Designing a minibinder against an Lrp/AsnC family regulator

An exposed beta strand beside a helix poses a mixed chemical problem. The strand's backbone needs hydrogen-bond partners, the nonpolar side chains around it need cover from water, and nearby charges are costly to bury unpaired. The target here, an Lrp/AsnC family transcriptional regulator from Rhodospirillaceae, presents such a site to a 70-residue minibinder. All structures and outcomes described are computed predictions rather than measurements, and real binding may differ.

Target sequence: MKTNGVKLDERDLRIIEILQREGRLSKSELARRVHLSSTPCWERLRHLEDAGIIEGYEARVSLKAFGPLTQVVVTVELESHLPADFARFERAIQDHPEIHECDSLGGGIDYILKVLARDLESYQAFMDQLLSAGLGIRRYFTYVVTKPVKRSPPPVTRLTGPEGRKISP

Starting binder: SRLIEILRRMADTGKGEVIMPPEAYEYITPEDWREYRRLHRRAQATDDKEEFKRINNQMVAVIERALERQ

Predicted starting complex, target first:
């Protein structure tokens, strides 16, 4: 994504807001909802995609439908904090589908992972594999997700100002 | 038991905190939960690998006590 800021008008924000909730909405129905004809709506959508503001589309999947699974949040501390240490860890985790989310953190914790496992035994086997891979893990803490309380689209349209203003902190 | 063996192996790494297994949730008393949370806070505070291992083994003991009530 470019760092030069992208102007978003009211209709662009509305398109984003709708698609965050209804990603399979037809292009014609999207145009109707934002009060545009098809061509201008499609042009705006393409621009949002080409600019990297819309990064992609994905289905939200009910984990409950796949039987009992163990969801965990893991915090990781590395032994060393050189750029090469971070790069090594970050490359290695790409090969582990059990880790479906990883963020680098500022402060006393280096990474937070979201891990999905069939059960405790399989989770332990997975962590043993990571520990044996020489990734410089000093220690980690595991927090079992007992229930999902809230999962909603990021409120990006609420955080942006009036038409034409840059997205900023 | 097999579950306790798994947890002790986790503790023996000296790197990862053991997990409260779902199998124990029904048998954990409020007092057990307070002790477990106290142990968790101690594990977060220590930089000593051997102390971290000792704390994790104490956590396993809390879990084992709970499962014995089954």
């Amino acid at each position: 994504m470019k760092t030069n800021g992208v102007k978003l008008d009211e209709r662009d924000l509305r398109i984003i807001e709708i698609l965050q909730r209804e990603g399979r909405l037809s292009k014609s129905e999207l145009a109707r909802r934002v009060h545009l004809s098809s061509t201008p709506c499609w042009e705006r959508l393409r621009h949002l995609e080409d600019a990297g503001i819309i990064e992609g589309y994905e289905a939200r999947v009910s984990l409950k439908a796949f039987g009992p699974l163990t969801q965990v949040v893991v915090t990781v501390e590395l032994e060393s904090h050189l750029p090469a240490d971070f790069a090594r860890f970050e490359r290695a985790i790409q090969d582990h589908p059990e880790i479906h989310e990883c963020d680098s953190l500022g402060g006393g914790i280096d990474y937070i992972l979201k891990v999905l496992a069939r059960d405790l035994e399989s989770y332990q086997a997975f962590m043993d594999q990571l520990l044996s891979a020489g990734l410089g893990i000093r220690r980690y803490f595991t927090y079992v997700v007992t229930k999902p309380v809230k999962r909603s689209p990021p409120p990006v349209t609420r955080l942006t100002g009036p038409e034409g203003r840059k997205i900023s902190p | 038991s097999r579950l306790i063996e798994i947890l002790r192996r986790m503790a023996d790494t000296g790197k990862g905190e053991v997990i409260m297994p779902p199998e124990a949730y029904e048998y954990i008393t409020p007092e057990d939960w307070r002790e477990y949370r106290r142990l968790h806070r101690r594990a977060q505070a220590t930089d000593d690998k051997e102390e971290f291992k000792r704390i994790n083994n104490q956590m396993v003991a809390v879990i084992e006590r709970a499962l014995e009530r089954q």

Each candidate is made from, and compared with, the best design so far, called the template. The starting binder is the first template.

The first candidate changes threonine 46 to glutamine and phenylalanine 52 to glutamate. Binder Thr46, in a loop, hydrogen-bonds through its backbone to target Arg139, while Phe52, in the binder's fourth helix, rests on target Phe141. Compared with the template, the pair produces looser predicted binding. No reliable pose emerges. Replacing an aromatic contact with a charge is a plausible cause, but the two effects cannot be separated.

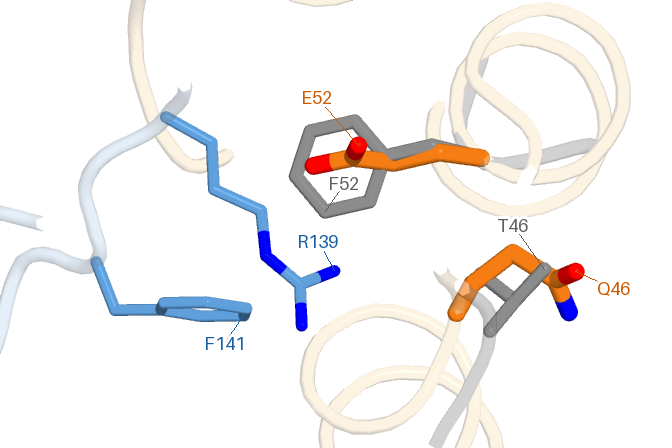
Phenylalanine 52 to glutamate and threonine 46 to glutamine, overlaid on the template's pose near target Arg139 and Phe141, with old side chains gray, new ones orange and target residues blue. Each close-up shows one of several predicted models, with close polar atoms joined by dashes; the text counts only contacts that most of the models share.

The next candidate changes methionine 10 to proline and isoleucine 19 to proline. Met10, in the binder's first helix, touches target Leu120 and Gln124, and Ile19, in the following loop, touches target Leu120, Tyr123 and Thr142. Following these substitutions, the binder is predicted to bind more weakly. Its placement is uncertain. Proline lacks an amide hydrogen and restricts the backbone, so it could distort either segment.

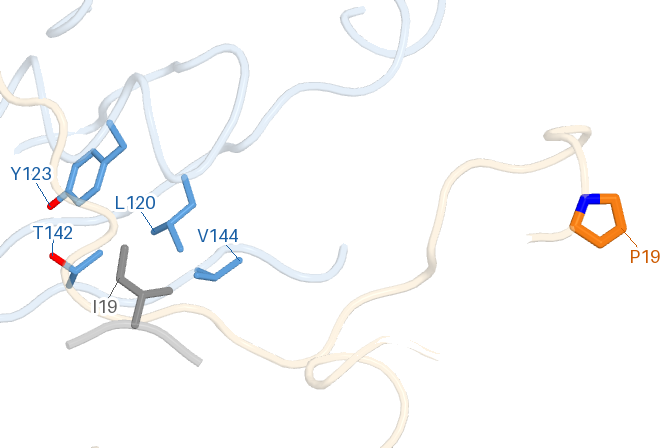
Isoleucine 19 to proline, overlaid on the template's pose near target Leu120, Tyr123, Thr142 and Val144.

Changing only isoleucine 19 to aspartate puts a carboxylate where the binder meets target Leu120, Tyr123 and Thr142. If this substitution is made, the target is expected to find the binder a looser partner. No dependable complex results, probably because this largely nonpolar patch cannot repay the cost of stripping water from a charge.

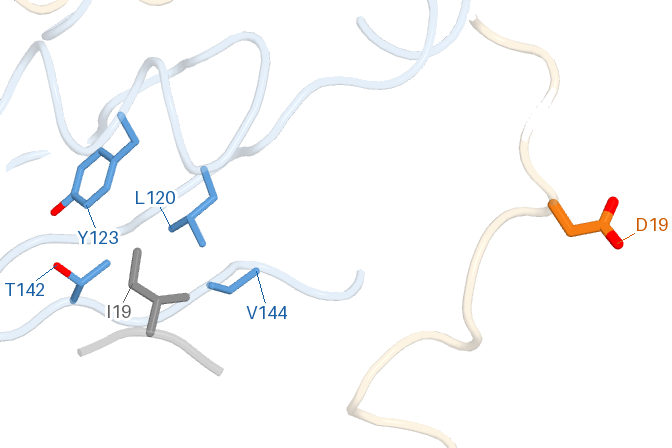
Isoleucine 19 to aspartate, superimposed on the template's pose beside target Leu120, Tyr123, Thr142 and Val144.

Lys49, in the binder's fourth helix, has no lasting contact with the target. With lysine 49 to arginine, predicted binding comes out about equal to the template's. The arginine also makes no steady contact, which likely explains the result, although binder Arg9 gains a hydrogen bond to target Gln124. The substitution is not kept.

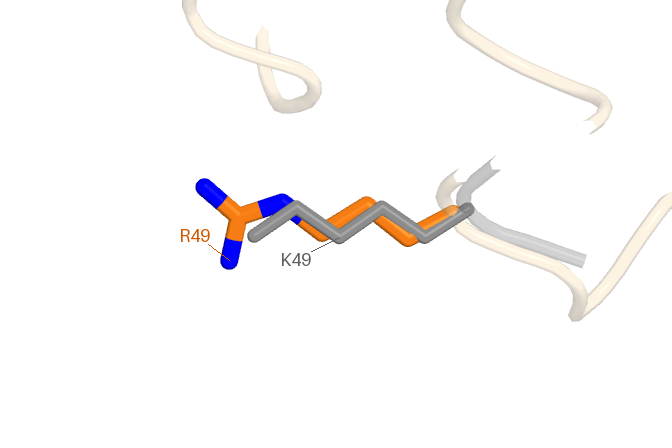
Lysine 49 to arginine, with no target residue near enough to be drawn.

Arg9, in the binder's first helix, forms a salt bridge with target Asp128. The arginine 9 to glutamine candidate performs on par with the template in the prediction. Glutamine finds no steady partner, suggesting that the bridge adds little, as is common for ion pairs exposed to water. The template stays as it is.

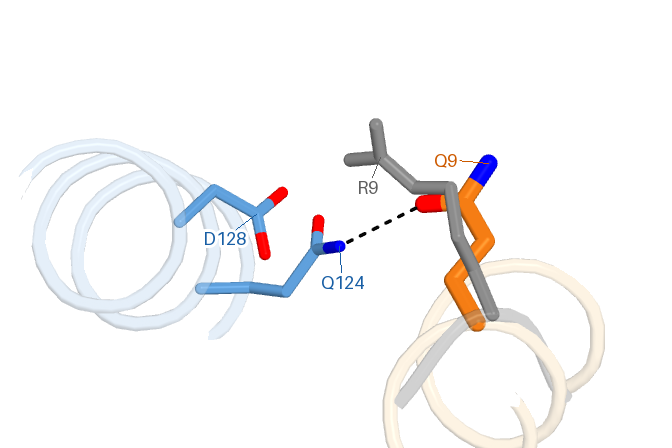
Arginine 9 to glutamine, near target Gln124 and Asp128.

The binder is next changed by arginine 9 to phenylalanine and, in a loop, aspartate 47 to glutamate. The old residues form salt bridges with target Asp128 and Arg138, respectively. What follows for predicted binding is impairment, with no trustworthy pose. Since glutamine is tolerated at position 9, the aromatic ring or the longer acid is a likelier cause than loss of the arginine's bridge.

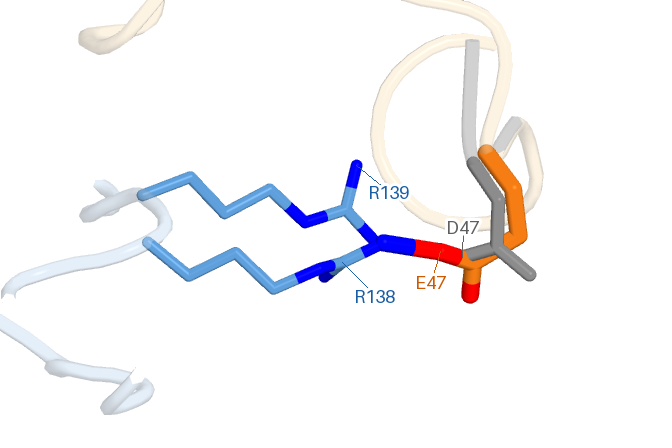
Aspartate 47 to glutamate, near target Arg138 and Arg139.

Another candidate changes arginine 2 to lysine and isoleucine 6 to valine in the first helix. Binder Arg2 pairs with target Glu121, and binder Ile6 lies against target Glu121 and Gln124. Together the substitutions produce modelled binding equivalent to the template's. Lysine preserves the salt bridge and valine touches the same partners, so conserving charge and nonpolar character appears sufficient. Neither is carried forward.

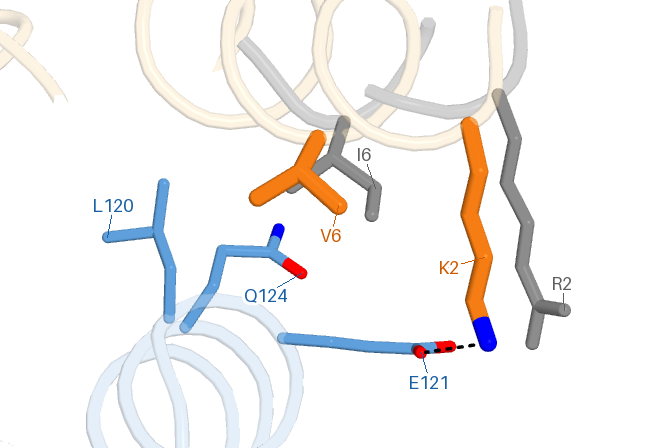
Isoleucine 6 to valine and arginine 2 to lysine, near target Leu120, Glu121 and Gln124.

Binder Lys15, in the loop after the first helix, forms a salt bridge with target Glu79, touches target Leu131 and hydrogen-bonds to the backbone of target Ile137. Its own backbone pairs with that of target Tyr140. Following the substitution of lysine 15 to isoleucine, the binder is predicted to bind more strongly, and this candidate becomes the template.

Isoleucine gives up the salt bridge and the bond to target Ile137, but retains the backbone pairing and nestles against target Leu131 and Tyr140. Binder Leu3 and Leu7 now reach target Leu120, and binder Glu17 gains a hydrogen bond to the backbone of target Thr142. Nonpolar packing here seems worth more than the flexible lysine's polar contacts.

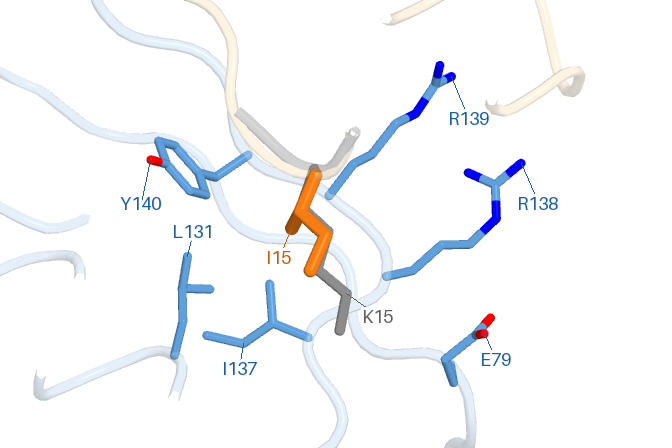
Lysine 15 to isoleucine, among target Glu79, Leu131, Ile137 and Tyr140.

The next substitutions are isoleucine 6 to phenylalanine and glutamate 17 to lysine. Binder Ile6 now touches target Leu120, Glu121 and Gln124, while Glu17, in the binder's loop, hydrogen-bonds to the target backbone at Tyr140 and Thr142 and leans on target Phe141. If both are introduced, the target is expected to find a far looser partner. The binder cannot be placed with confidence. Crowding by the ring or the reversed charge could be responsible.

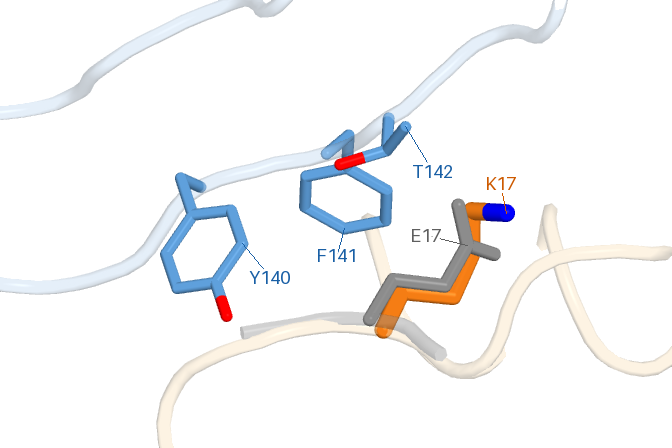
Glutamate 17 to lysine, beside target Tyr140, Phe141 and Thr142.

Tyr25, in the binder's second helix, contacts target Val144 and Thr146, and binder Phe52 still meets target Phe141. With tyrosine 25 to alanine and phenylalanine 52 to tryptophan, computed binding comes out far weaker than the template's. The pose is unresolved. One substitution removes a ring and the other enlarges one, so lost packing, crowding or both may contribute.

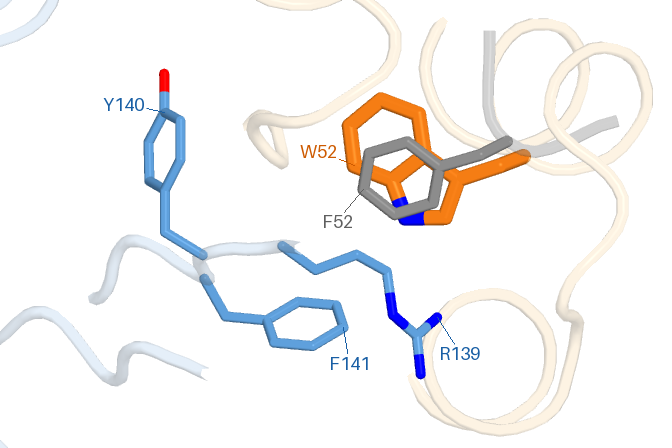
Phenylalanine 52 to tryptophan, near target Arg139, Tyr140 and Phe141.

A further candidate changes methionine 10 to threonine and methionine 20 to leucine. In this template, binder Met10 rests on target Tyr123, and Met20, in the binder's loop, only grazes target Val144. Against the target, the candidate is predicted to perform far better, and it becomes the template.

Binder Thr10 touches and hydrogen-bonds to target Gln124, while binder Leu20 remains peripheral. Binder Pro22 takes over from Tyr25 against target Val144, and binder Ile6 and Leu7 leave target Leu120. A compact hydroxyl side chain suits a glutamine amide and may explain the gain, although neither substitution is tested alone.

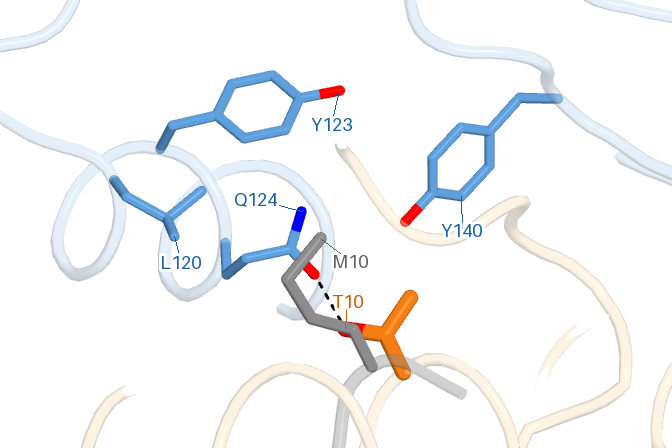
Methionine 10 to threonine, near target Leu120, Tyr123, Gln124 and Tyr140.

The binder is then changed by isoleucine 6 to threonine, where its first helix lies against target Glu121 and Gln124. What follows is impaired binding in the prediction. Threonine keeps only the contact with target Gln124. Valine, of similar size, keeps both in an earlier template, which suggests that polarity is the difficulty.

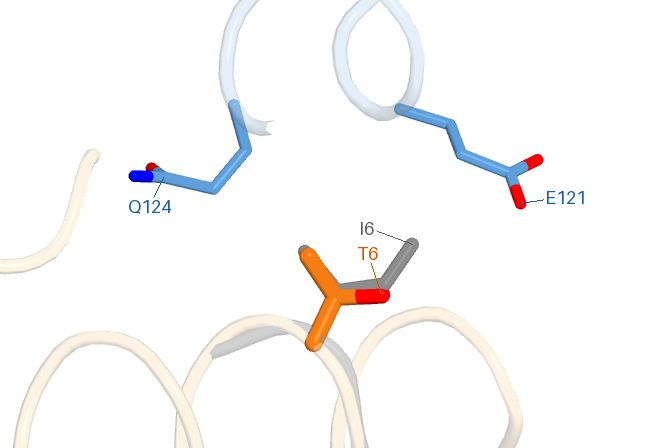
Isoleucine 6 to threonine, beside target Glu121 and Gln124.

Next come isoleucine 15 to alanine and glycine 16 to alanine. Binder Ile15 contacts target Leu131 and Tyr140, and the adjacent glycine just brushes the latter. Compared with the template, these loop substitutions produce far looser predicted binding, without a credible pose. The first removes nonpolar bulk, and the second may hinder a backbone conformation that glycine allows.

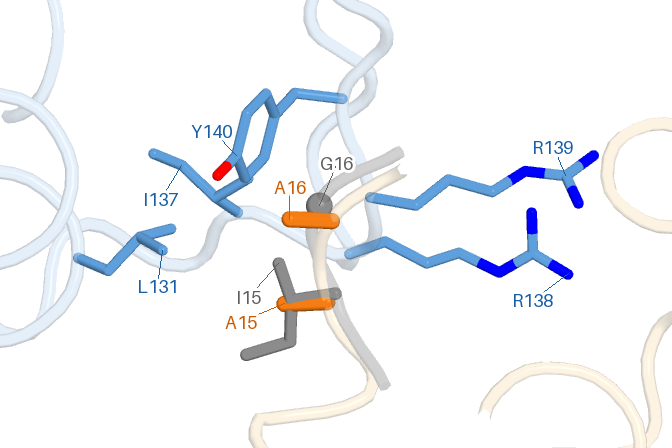
Isoleucine 15 to alanine and glycine 16 to alanine, near target Leu131 and Ile137 through Tyr140.

Another candidate changes glutamate 17 to asparagine and, in the third helix, glutamine 44 to methionine. Both old residues touch target Phe141. Binder Glu17 also bonds to the target backbone at Tyr140 and Thr142, and the backbone of binder Gln44 bonds to target Arg139. Following these substitutions, the binder is expected to bind more strongly, and both enter the template.

Asparagine preserves the glutamate's contacts. Methionine stays on target Phe141 without the bond to Arg139, and binder Ile19 leaves target Tyr123. These contacts do not explain the gain, though methionine may suit the ring better, or a neutral amide may be easier to bury.

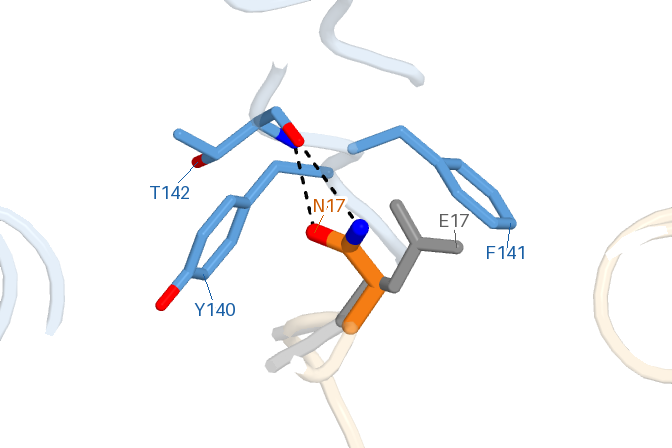
Glutamate 17 to asparagine, beside target Tyr140, Phe141 and Thr142.

Leu3, in the binder's first helix, touches target Leu120, and binder Asn17 lies along target Tyr140 through Thr142. If leucine 3 to lysine and asparagine 17 to leucine are introduced, the target is predicted to find a far looser partner. Lysine still reaches target Leu120 but brings a charge to a nonpolar contact. Leucine keeps the asparagine's other contacts but loses the hydrogen bond to target Thr142. Either could account for the decline.

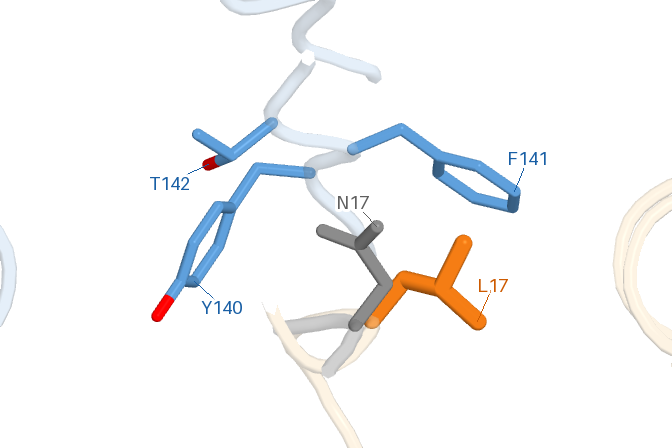
Asparagine 17 to leucine, beside target Tyr140, Phe141 and Thr142.

Binder Arg2 forms its salt bridge with target Glu121, and Pro22, in the binder's second helix, sits against target Val144. With arginine 2 to glutamate and proline 22 to asparagine, modelled binding comes out far weaker than the template's. Neither new residue holds a contact, and binder Tyr25 loses target Thr146. Charge repulsion and lost packing are both plausible causes.

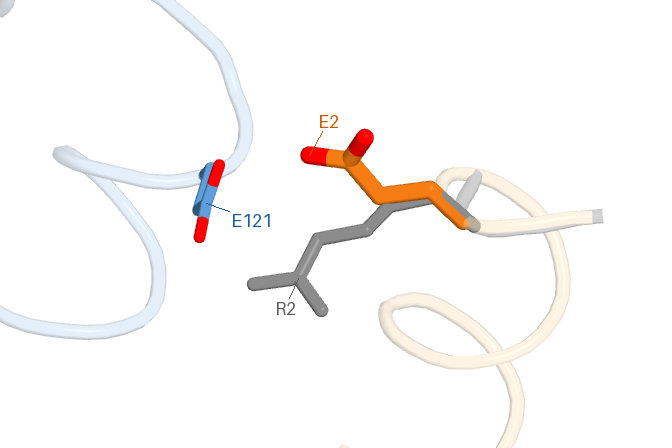
Arginine 2 to glutamate, near target Glu121.

The best design overall carries lysine 15 to isoleucine, methionine 10 to threonine, methionine 20 to leucine, glutamate 17 to asparagine and glutamine 44 to methionine. It is predicted to bind far better than the starting binder, with a confidently modelled interface.

Final binder: SRLIEILRRTADTGIGNVILPPEAYEYITPEDWREYRRLHRRAMATDDKEEFKRINNQMVAVIERALERQ

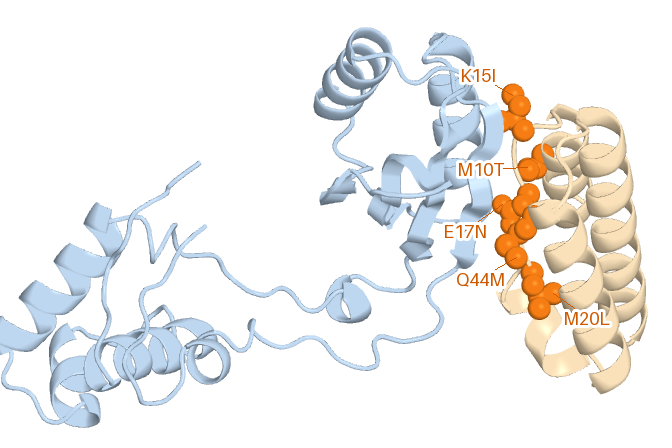
The final complex, with the target pale blue, the binder pale orange and side chains that differ from the start as orange spheres.

The predictions favor a binder whose loop pairs with the target backbone at Tyr140 and supplies nonpolar side chains on either side: Ile15 against target Leu131 and Tyr140, and Ile19 against target Leu120, Thr142 and Val144. Single substitutions support both choices. Between them, paired substitutions suggest keeping binder Gly16 and using a hydrogen-bonding residue such as asparagine at position 17.

Along the target helix, the favored binder has a positive charge at position 2 for target Glu121, leucine at 3 for target Leu120, a modest aliphatic residue at 6, and threonine at 10 for target Gln124. Binder His40, Met44 and Phe52 surround target Phe141, while binder Pro22 and Tyr25 cover target Val144 and Thr146. The predictions disfavor aspartate at binder position 19 and threonine at 6. Less certainly, because the substitutions come in pairs, they also disfavor proline at 10 or 19, an acid at 2 or 52, lysine at 3 or 17, larger side chains at 6 or 52, and trimming 15 or 25 to alanine.